Reading an antibody interface with ClpS, one design at a time

The starting design is an antibody Fv, a pair of heavy-chain and light-chain variable domains, set against the ATP-dependent Clp protease adapter protein ClpS from Neisseria meningitidis serogroup B. It straddles a helical face of the target and the loop beside it. Every structure and outcome here is a computer prediction, and none is a laboratory measurement.

The target sequence: MTAQHQSDTLLHRLNTLPPKRYGVFLLNDDYTTMEFVVEILTEIFMLGQEQAVAVMLLVHHEGKGLCGTYTRDIAQTKQQQVMQRAKAEGHPLQCIVEEI

The starting design: VH: EVQLVESGGGLVQPGGSLRLSCAASGFTFNHNFMNWVRQAPGKGLEWVGEIINFLGVVTTHYAESVKGRFTISRDDSKNSLYLQMNSLKTEDTAVYYCARFHISFGRRGRGDNQVDPWGQGTTVTVSS VL: DIVMTQTPLSLSVTPGQPASISCKSSQSLQHGNGYHHLNWVLQKPGQSPQRLIYEASNRDSGVPDRFSGSGSGTDFTLKISRVEAEDVGVYYCMQIVLPPTFGQGTKLEIK

Predicted complex (target, then binder):
């Protein structure tokens, strides 16, 4: 029992390793407004205004900026929400998901 | 007419301080990246730093050569940009320009996207 | 920091002849979905700099069509199809990825 209990506990710990993490990124473009990007960051990614402006400026300066890190299913949902909102409001904003 | 005018240059000793000003007309600084660029005598252009105020968030960035010594600020009520230069070195001797650089996100279709204005420059001389 | 390397550093051209200036960056200037934020700036003698080309290939208003920009990734070119006397000055490429950086400049003179 003791040895089997320790073996079962170790196996449980290995089976509960954190899921892979995925980054959700915005890509820079010249047509999407700064205001819309900040709106996306605050409403979909739940960033505070200071953080949202910082990420928007990072996308502007680097071409690509990390909006948040999630499990795969959540990251894909966030990406789809961004793409649907951008399409609905006529912005060419692109959002990608990458394993990190 | 979009215009930038620098002022406040002069002669200062090493270790001294100087404050430059840049007055804008024909546009507001609001949501524009404003920059300082310098040119040492007989040399090329060197970026000094930038400032933007977007939705009340003020963000600044500096060249490594001036970080910790120079501070960029703005007064939106006067449509003016400032460069506070402390602990000046002889290598800071240059003509200093203020400029509005390309603004990404929504840049296309803006009425003033045909011009990224530069001021005429103000001369700073740091020598003993 | 992204290093911008211009060649040649000096160019002497007979009026009416073409001129070509190369600018190479130490890393790709592609921003997001394929835009390149590479500008060409001219400083005429005794004047402040002025932008000629933005996003590698777009002329600013009032810039003659004899100026053209091209390139992508790390390799960019400014061409003047027929050099005129008013084209003299120093040409800089610049990139606006933080921190913005400039090439060394290319001095254009009339032979």
């Amino acid at each position: 029992m003791t040895a089997q209990h320790q073996s079962d506990t170790l196996l449980h710990r290995l089976n509960t390793l954190p899921p892979k993490r995925y980054g959700v990124f915005l890509l820079n473009d010249d047509y999407t407004t700064m205001e819309f990007v900040v709106e996306i960051l605050t409403e979909i990614f739940m960033l505070g205004q200071e953080q949202a402006v910082a990420v928007m400026l990072l996308v502007h300066h680097e071409g690509k900026g990390l909006c948040g890190t999630y499990t795969r299913d959540i990251a894909q949902t966030k990406q789809q929400q961004v793409m649907q909102r951008a399409k609905a409001e006529g912005h060419p904003l692109q959002c990608i998901v990458e394993e990190i | 007419e979009v215009q930038l005018v620098e002022s406040g240059g002069g002669l200062v000793q090493p270790g001294g301080s100087l404050r430059l000003s840049c007055a804008a007309s024909g546009f507001t600084f609001n949501h524009n990246f404003m920059n300082w660029v310098r040119q040492a005598p007989g040399k090329g252009l060197e970026w000094v730093g930038e400032i933007i105020n977007f939705l009340g968030v003020v963000t600044t960035h500096y060249a490594e050569s001036v970080k910790g010594r120079f501070t960029i600020s703005r007064d939106d009520s006067k449509n003016s940009l400032y460069l506070q230069m402390n602990s000046l070195k002889t290598e800071d001797t240059a003509v200093y320009y203020c400029a509005r650089f390309h603004i990404s996100f929504g840049r296309r279709g803006r009425g003033d996207n045909q011009v990224d204005p530069w001021g005429q420059g103000t001369t700073v001389t740091v020598s003993s | 920091d992204i290093v911008m390397t211009q060649t040649p550093l000096s160019l002497s051209v007979t009026p009416g002849q073409p001129a070509s200036i190369s600018c190479k960056s130490s890393q790709s200037l592609q921003h997001g979905n394929g835009y390149h934020h590479l500008n060409w700036v001219l400083q005429k003698p005794g004047q402040s700099p002025q932008r000629l080309i933005y996003e590698a290939s777009n002329r600013d208003s009032g810039v003659p069509d004899r100026f053209s920009g091209s390139g992508s990734g790390t390799d960019f070119t400014l061409k003047i199809s027929r050099v005129e006397a008013e084209d003299v000055g120093v040409y800089y490429c610049m990139q606006i990825v933080l921190p913005p950086t400039f090439g060394q400049g290319t001095k254009l003179e009339i032979k």

Residues are numbered sequentially along each chain, without a special antibody scheme. Heavy-chain Phe33 and Phe54 cover a largely hydrophobic patch that includes target Met34, Val38, Met56 and Leu57. The heavy-chain CDR-H3 loop rests Phe105 between the target's loop and helices, then follows target Asp30 and Thr32 with backbone hydrogen bonds. The light chain meets the edge of the site, around target Asn28, His61 and Gly63.

The first design changes heavy-chain Phe105 to Met and light-chain His37 to Arg. It is predicted to bind more strongly than the starting design. The phenylalanine's broad packing, from target Asn28 to His60, gives way to a backbone hydrogen bond between the methionine and target Asp30. The arginine trades histidine's hydrogen bond to target Asn28 for a salt bridge with target Asp30 and hydrogen bonds to target His60. A long, positive side chain plausibly suits this acidic loop, but neither change can be credited alone. Both are carried forward.

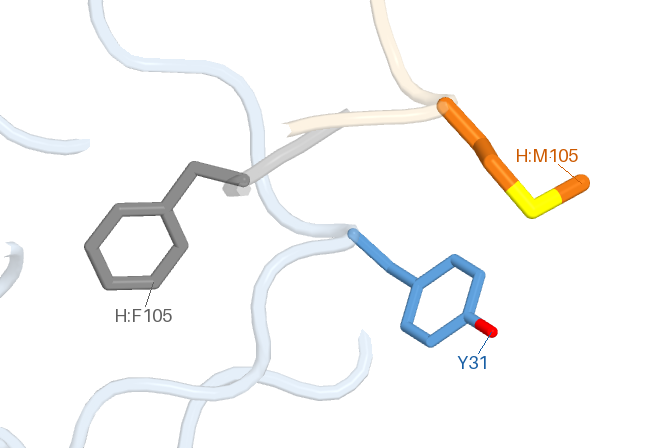
Heavy-chain Phe105 to Met near target Tyr31, with the old binder laid onto the new pose, the old side chain in gray, the new one in orange and the target in blue. Throughout, dashed lines are the polar contacts of just the one model drawn; the description keeps to bonds found in a majority of the models.

Next, light-chain His31 changes to Arg. With the best design so far as the baseline, this raises predicted affinity. The histidine hydrogen bonds to the backbone of target His60 and Gly63, whereas the arginine lies against target Glu62 and bonds to target Asn28 through its own backbone. Heavy-chain Met105 also picks up contact with target Met56, so the benefit may come from how the surrounding interface settles as much as from the new charge. The arginine stays.

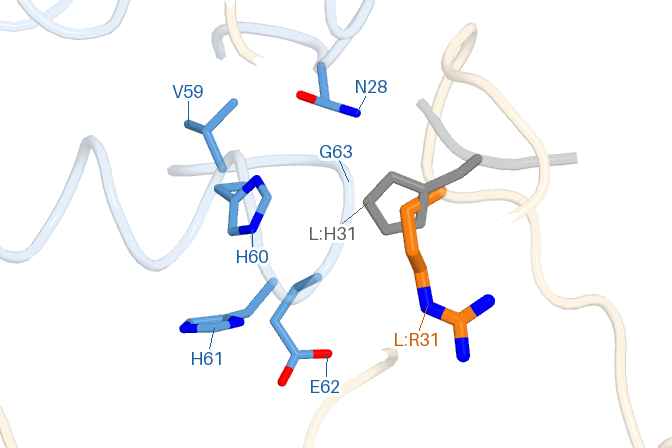
Light-chain His31 to Arg, with target Asn28 and the stretch from Val59 to Gly63.

Another design pairs heavy-chain His102 to Pro with light-chain Leu98 to Pro. It is predicted to perform far worse than the best design so far. Heavy-chain Pro102 meets target His60, where the histidine has no lasting contact, and light-chain Pro98 still sits against target His61. However, heavy-chain Glu50 loses its hydrogen bond to target His61, and packing on target Leu57 and Met34 thins. Proline restricts the backbone, so either change could be shifting a loop. The pair is dropped.

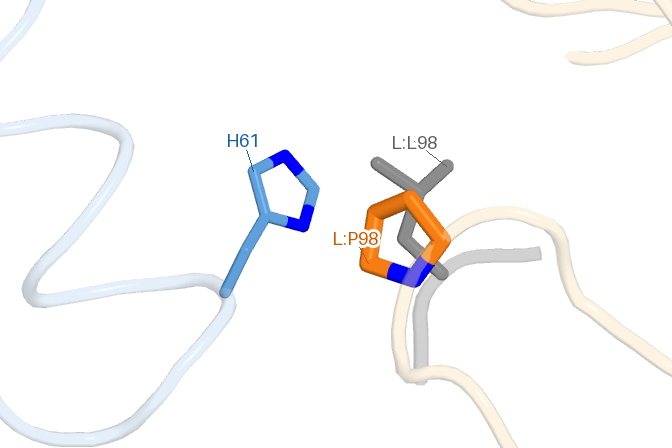
Light-chain Leu98 to Pro beside target His61.

Heavy-chain His102 to Pro then appears with light-chain Asn33 to Asp. This variant is expected to bind more strongly than the best design so far. The proline only grazes target His60. The aspartate replaces a backbone pairing with target Asn28 by a side-chain hydrogen bond, and leaves target Asp29 for Gly63, while heavy-chain Ser104 gains hydrogen bonds to target Asn28 and His60. Both changes are kept. Since heavy-chain Pro102 is tolerated here, light-chain Pro98 looks the likelier cause of the previous setback.

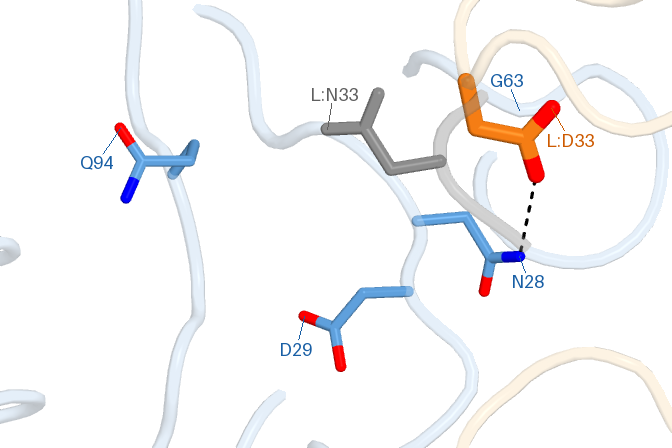
Light-chain Asn33 to Asp among target Asn28, Asp29, Gly63 and Gln94.

Heavy-chain Arg107 to Lys and Arg108 to Asn come together. Relative to the best design so far, they lower computed affinity. Both positions keep their backbone bonds to target Asp30, and the lysine preserves a salt bridge with it. The neutral asparagine still lies against target Asp30 and Tyr31 but cannot supply the other salt bridge, which is the likeliest cost. Both arginines remain.

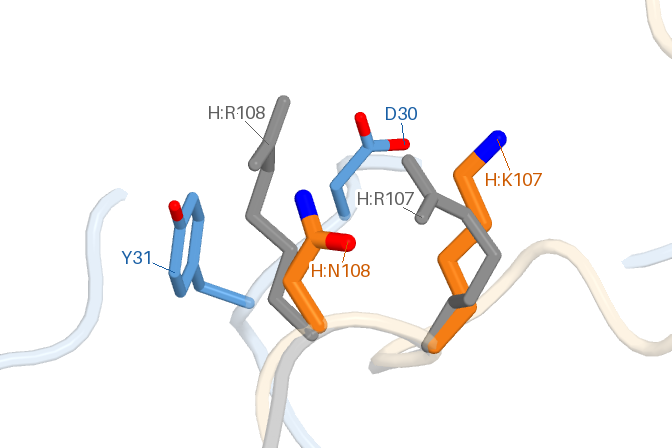
Heavy-chain Arg107 to Lys and Arg108 to Asn, with target Asp30 and Tyr31.

In CDR-L3, light-chain Pro100 changes to Tyr. As modelled, this variant performs better than the best design so far. The proline makes no steady contact, the tyrosine just brushes target His61, and heavy-chain Glu50 loses its hydrogen bond to that same histidine. These contacts do not explain the gain. The tyrosine is carried forward.

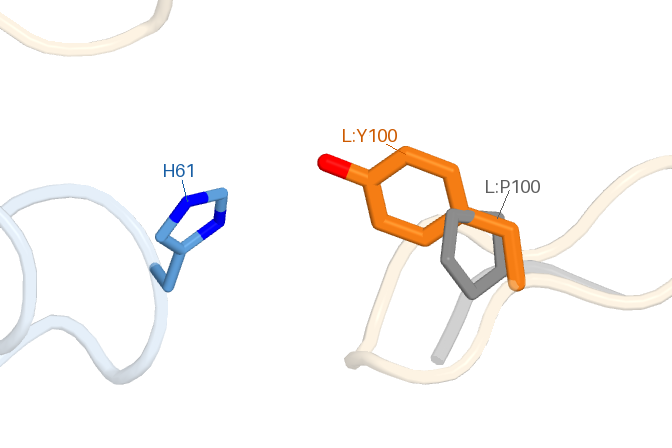
Light-chain Pro100 to Tyr near target His61.

The heavy-chain Ser104 to Gly variant is predicted to show weaker binding than the best design so far. Serine links two parts of the site, with its hydroxyl bonded to target Asn28 and its backbone to target His60. Glycine only skims target Met34 and His60, and neighboring heavy-chain Ile103 comes away from target Met34. Losing the hydroxyl and adding flexibility probably loosens this part of the loop, and the serine stays.

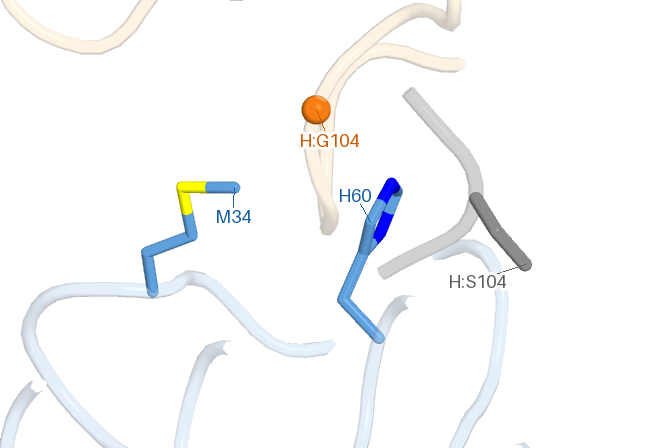
Heavy-chain Ser104 to Gly near target Met34 and His60, with the old binder laid onto the new pose.

Changing light-chain Arg31 to Ala leaves predicted affinity about level with the best design so far. By now the arginine forms a salt bridge with target Glu62, while alanine scarcely reaches target Glu62 and Gly63. That bridge seems to be worth little, as is common for charge pairs that compete with water. The earlier gain at this position may therefore owe more to removing histidine than to adding arginine. With no advantage for alanine, the arginine is retained.

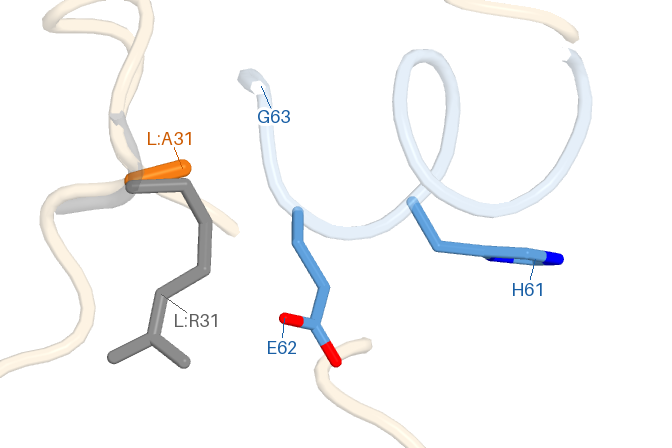
Light-chain Arg31 to Ala alongside target His61, Glu62 and Gly63.

The heavy-chain Gly109 to His variant is predicted to perform worse than the best design so far. Glycine makes only glancing contact with target Asp30. Histidine rests on target Tyr31 and Thr33 and hydrogen bonds to the tyrosine's backbone, but heavy-chain Gly106 loses its backbone bond to target Asp29, and heavy-chain Phe33 leaves target Met34. The larger residue seems to gain its contacts at the expense of the loop's fit. It is not kept.

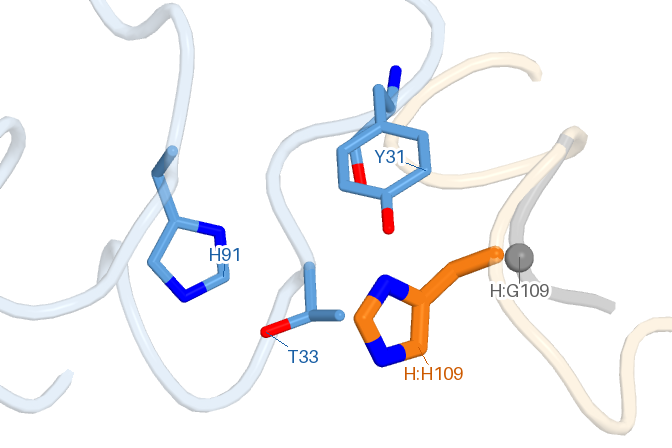
Heavy-chain Gly109 to His, with target Tyr31, Thr33 and His91.

With heavy-chain Met105 to Val, binding is expected to be weaker than in the best design so far. At this stage the methionine occupies a pocket lined by target Thr33, Met34, Val37, Met56, Val59 and His60. Valine contacts only target Asn28, and heavy-chain Ser104 loses its hydrogen bonds as well. A short, branched side chain apparently cannot reach where the long, flexible one does. Methionine stays.

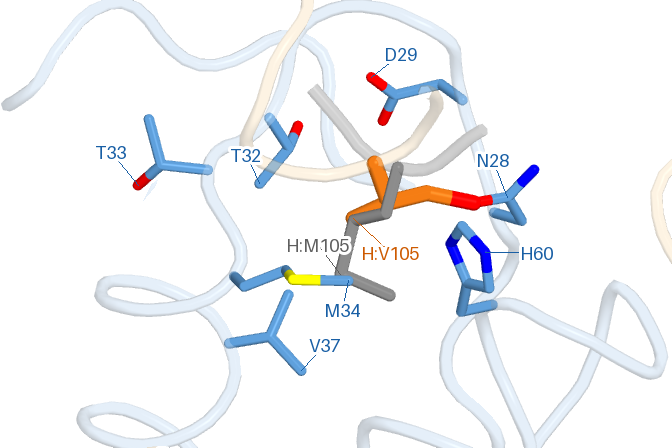
Heavy-chain Met105 to Val, with target residues including Asn28, Thr33, Met34, Val37 and His60.

Heavy-chain Ser104 to Pro is combined with light-chain Arg31 to Ala. Taking the best design so far as the baseline, modelled affinity falls sharply. The alanine still touches target Glu62, without the salt bridge. The proline has neither a hydroxyl nor a backbone NH, and the serine's bonds to target Asn28 and His60 disappear. Because the alanine alone makes little difference, the proline probably accounts for most of the damage. Neither change is adopted.

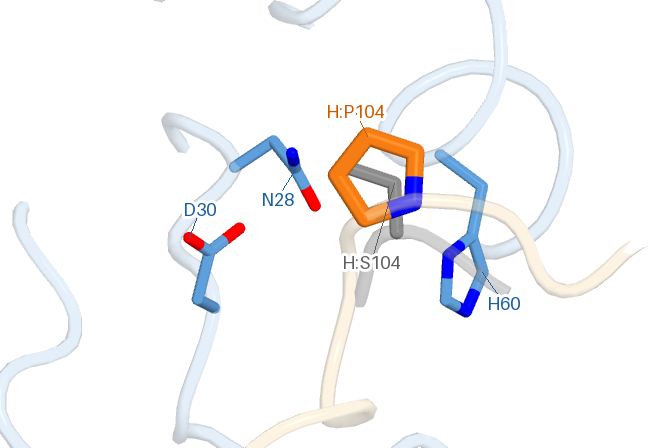
Heavy-chain Ser104 to Pro among target Asn28, Asp30 and His60.

A design with heavy-chain Phe33 to Thr and Arg107 to Ser is predicted to perform slightly worse than the best design so far. The aromatic ring spans target Met34, Leu57, His60 and His61, and threonine holds on to none of them. The serine keeps the arginine's backbone bond to target Asp30. New contacts may soften the loss, as heavy-chain His31 settles against target Met34 and Glu35 and heavy-chain Glu50 bonds to target His61 again. The pair is set aside.

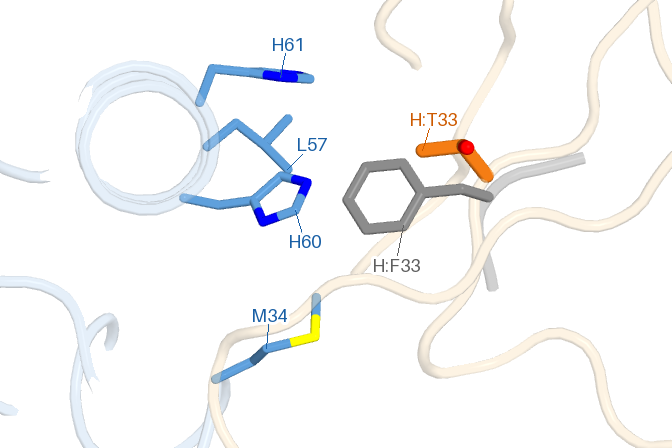
Heavy-chain Phe33 to Thr, with target Met34, Leu57, His60 and His61.

The light-chain Tyr35 to His variant is expected to bind on par with the best design so far. Tyrosine lies at the fringe of target Asn28, Asp29 and Asp30, and histidine makes similarly faint contact with the last of these. Light-chain Tyr100 gains a hydrogen bond to target His61, while light-chain Glu55 comes close to the like charge of target Asp30. These effects may be small or may cancel, and the tyrosine remains.

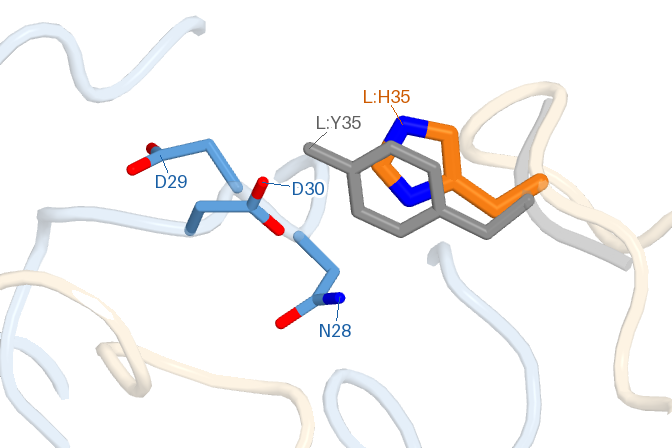
Light-chain Tyr35 to His next to target Asn28, Asp29 and Asp30.

Heavy-chain Phe33 to Ser comes with heavy-chain Ile103 to Thr. Compared with the best design so far, they greatly lower predicted affinity. The serine gives up all of the ring's packing. The threonine keeps isoleucine's contact with target Met34 and adds target His60, but offers a more polar surface, and heavy-chain His31 loses its hydrogen bond to target Glu35. Removing both hydrophobic side chains from around target Met34 may be why this costs more than the earlier loss of the ring, although the effects are not separated. Both changes are discarded.

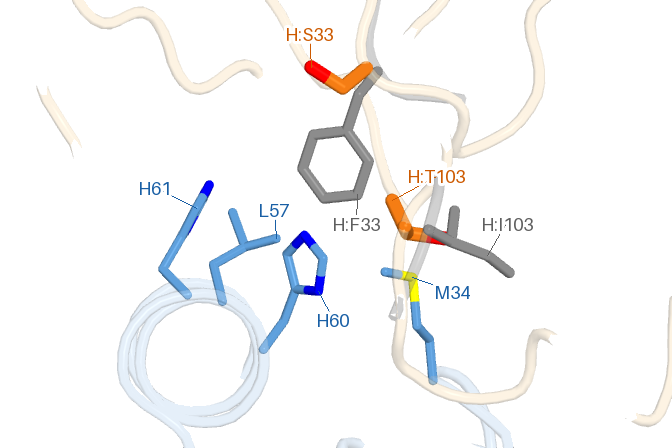
Heavy-chain Phe33 to Ser and Ile103 to Thr, with target Met34, Leu57, His60 and His61.

The variant with heavy-chain Ser104 to Gly and Gly109 to Asp is expected to fare worse than the best design so far. Glycine again forfeits the serine's hydrogen bonds. The aspartate reaches target Thr33 but places a negative charge near target Glu35. Repulsion could contribute, though the serine change is already unfavorable alone, so the aspartate's share is uncertain. Neither goes forward.

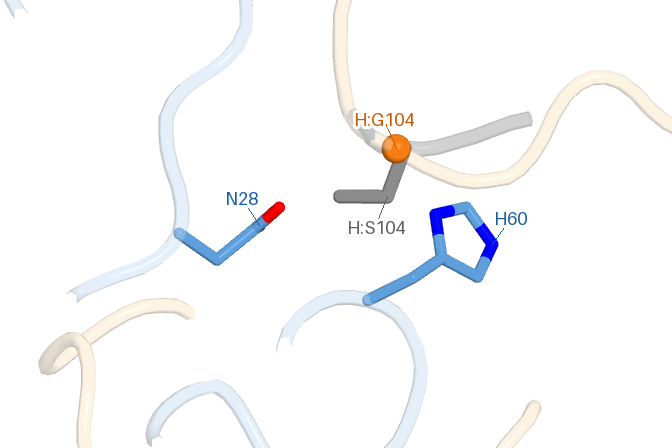
Heavy-chain Ser104 to Gly, with target Asn28 and His60.

Heavy-chain Phe54 to Tyr is paired with heavy-chain Met105 to Thr. This design is predicted to show far weaker binding than the best design so far. The tyrosine preserves most of the ring's packing on the helices and adds a hydrogen bond to the backbone of target Glu35. The threonine bonds to target Asp30 and vacates the methionine's pocket. Given the result with valine, that vacancy is the likelier problem, though a cost from the tyrosine cannot be excluded. The pair is dropped.

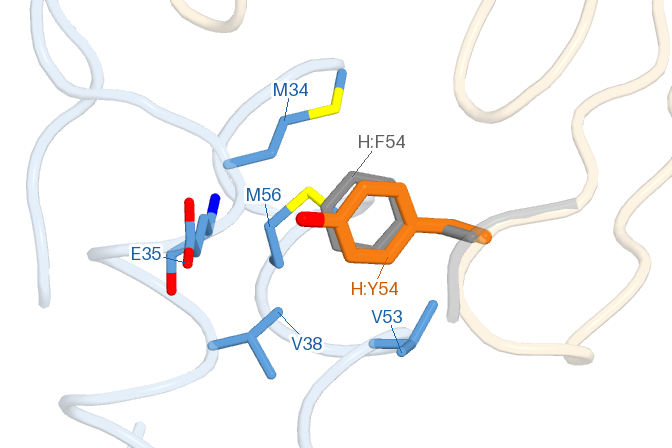
Heavy-chain Phe54 to Tyr against target Met34, Glu35, Val38, Val53 and Met56.

Changing light-chain Arg37 to Thr lowers computed affinity relative to the best design so far. Arginine reaches the backbone of target His60 with a hydrogen bond, whereas the much shorter threonine only grazes target His61. Light-chain Arg31 also loses its salt bridge to target Glu62, though that bridge appears dispensable. Reach, and perhaps positive charge near the acidic loop, seems to matter here, and the arginine stays.

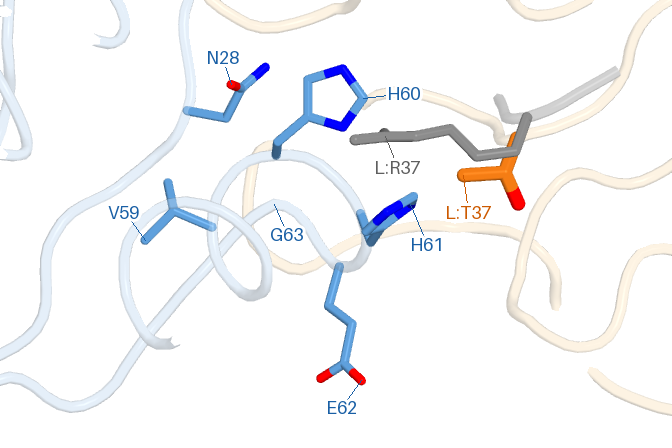
Light-chain Arg37 to Thr, with target Asn28 and the stretch from Val59 to Gly63.

The best design overall is the one that introduces light-chain Pro100 to Tyr. It also carries light-chain His31 to Arg, Asn33 to Asp and His37 to Arg, along with heavy-chain His102 to Pro and Phe105 to Met. It is predicted to perform far better than the starting design, and its interface is modelled with confidence.

Its sequence: VH: EVQLVESGGGLVQPGGSLRLSCAASGFTFNHNFMNWVRQAPGKGLEWVGEIINFLGVVTTHYAESVKGRFTISRDDSKNSLYLQMNSLKTEDTAVYYCARFPISMGRRGRGDNQVDPWGQGTTVTVSS VL: DIVMTQTPLSLSVTPGQPASISCKSSQSLQRGDGYHRLNWVLQKPGQSPQRLIYEASNRDSGVPDRFSGSGSGTDFTLKISRVEAEDVGVYYCMQIVLPYTFGQGTKLEIK

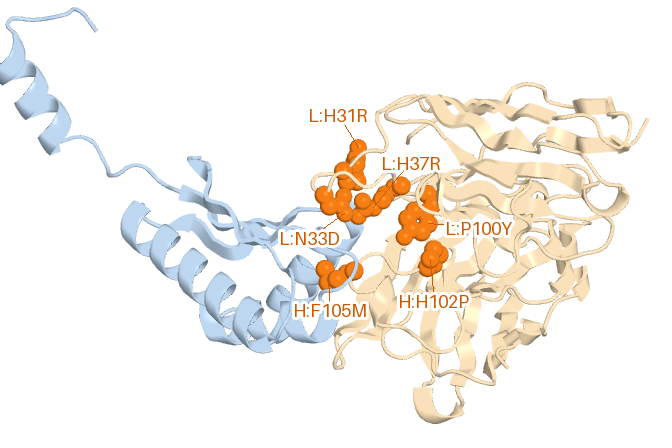
The whole final complex, with the target in pale blue, the binder in pale orange and the side chains that differ from the start as orange spheres.

Against ClpS, the predictions favor hydrophobic cover on the helices and well-placed polar contacts along the neighboring loop. Heavy-chain position 105 does best with a long, nonpolar side chain such as methionine, reaching toward target Met34, Val37, Met56 and Val59. Heavy-chain Phe33, Phe54 and Ile103 extend that cover, although none is tested alone. Heavy-chain Ser104 ties target Asn28 to His60, the backbone of heavy-chain residues 106 to 108 pairs with the target's loop, and heavy-chain Arg108 offers a positive charge to target Asp30.

On the light chain, the predictions favor a long hydrogen bond donor at position 37 and tyrosine over proline at 100, with Asp33 as a partner for target Asn28. Light-chain position 31 accepts arginine or alanine, and 35 accepts tyrosine or histidine. The predictions argue against short, branched residues at heavy-chain 105, glycine or proline at heavy-chain 104, histidine in place of heavy-chain Gly109, small polar replacements around target Met34 and, probably, proline at light-chain 98. In these models, an added hydrogen bond does not make up for leaving the hydrophobic pocket empty.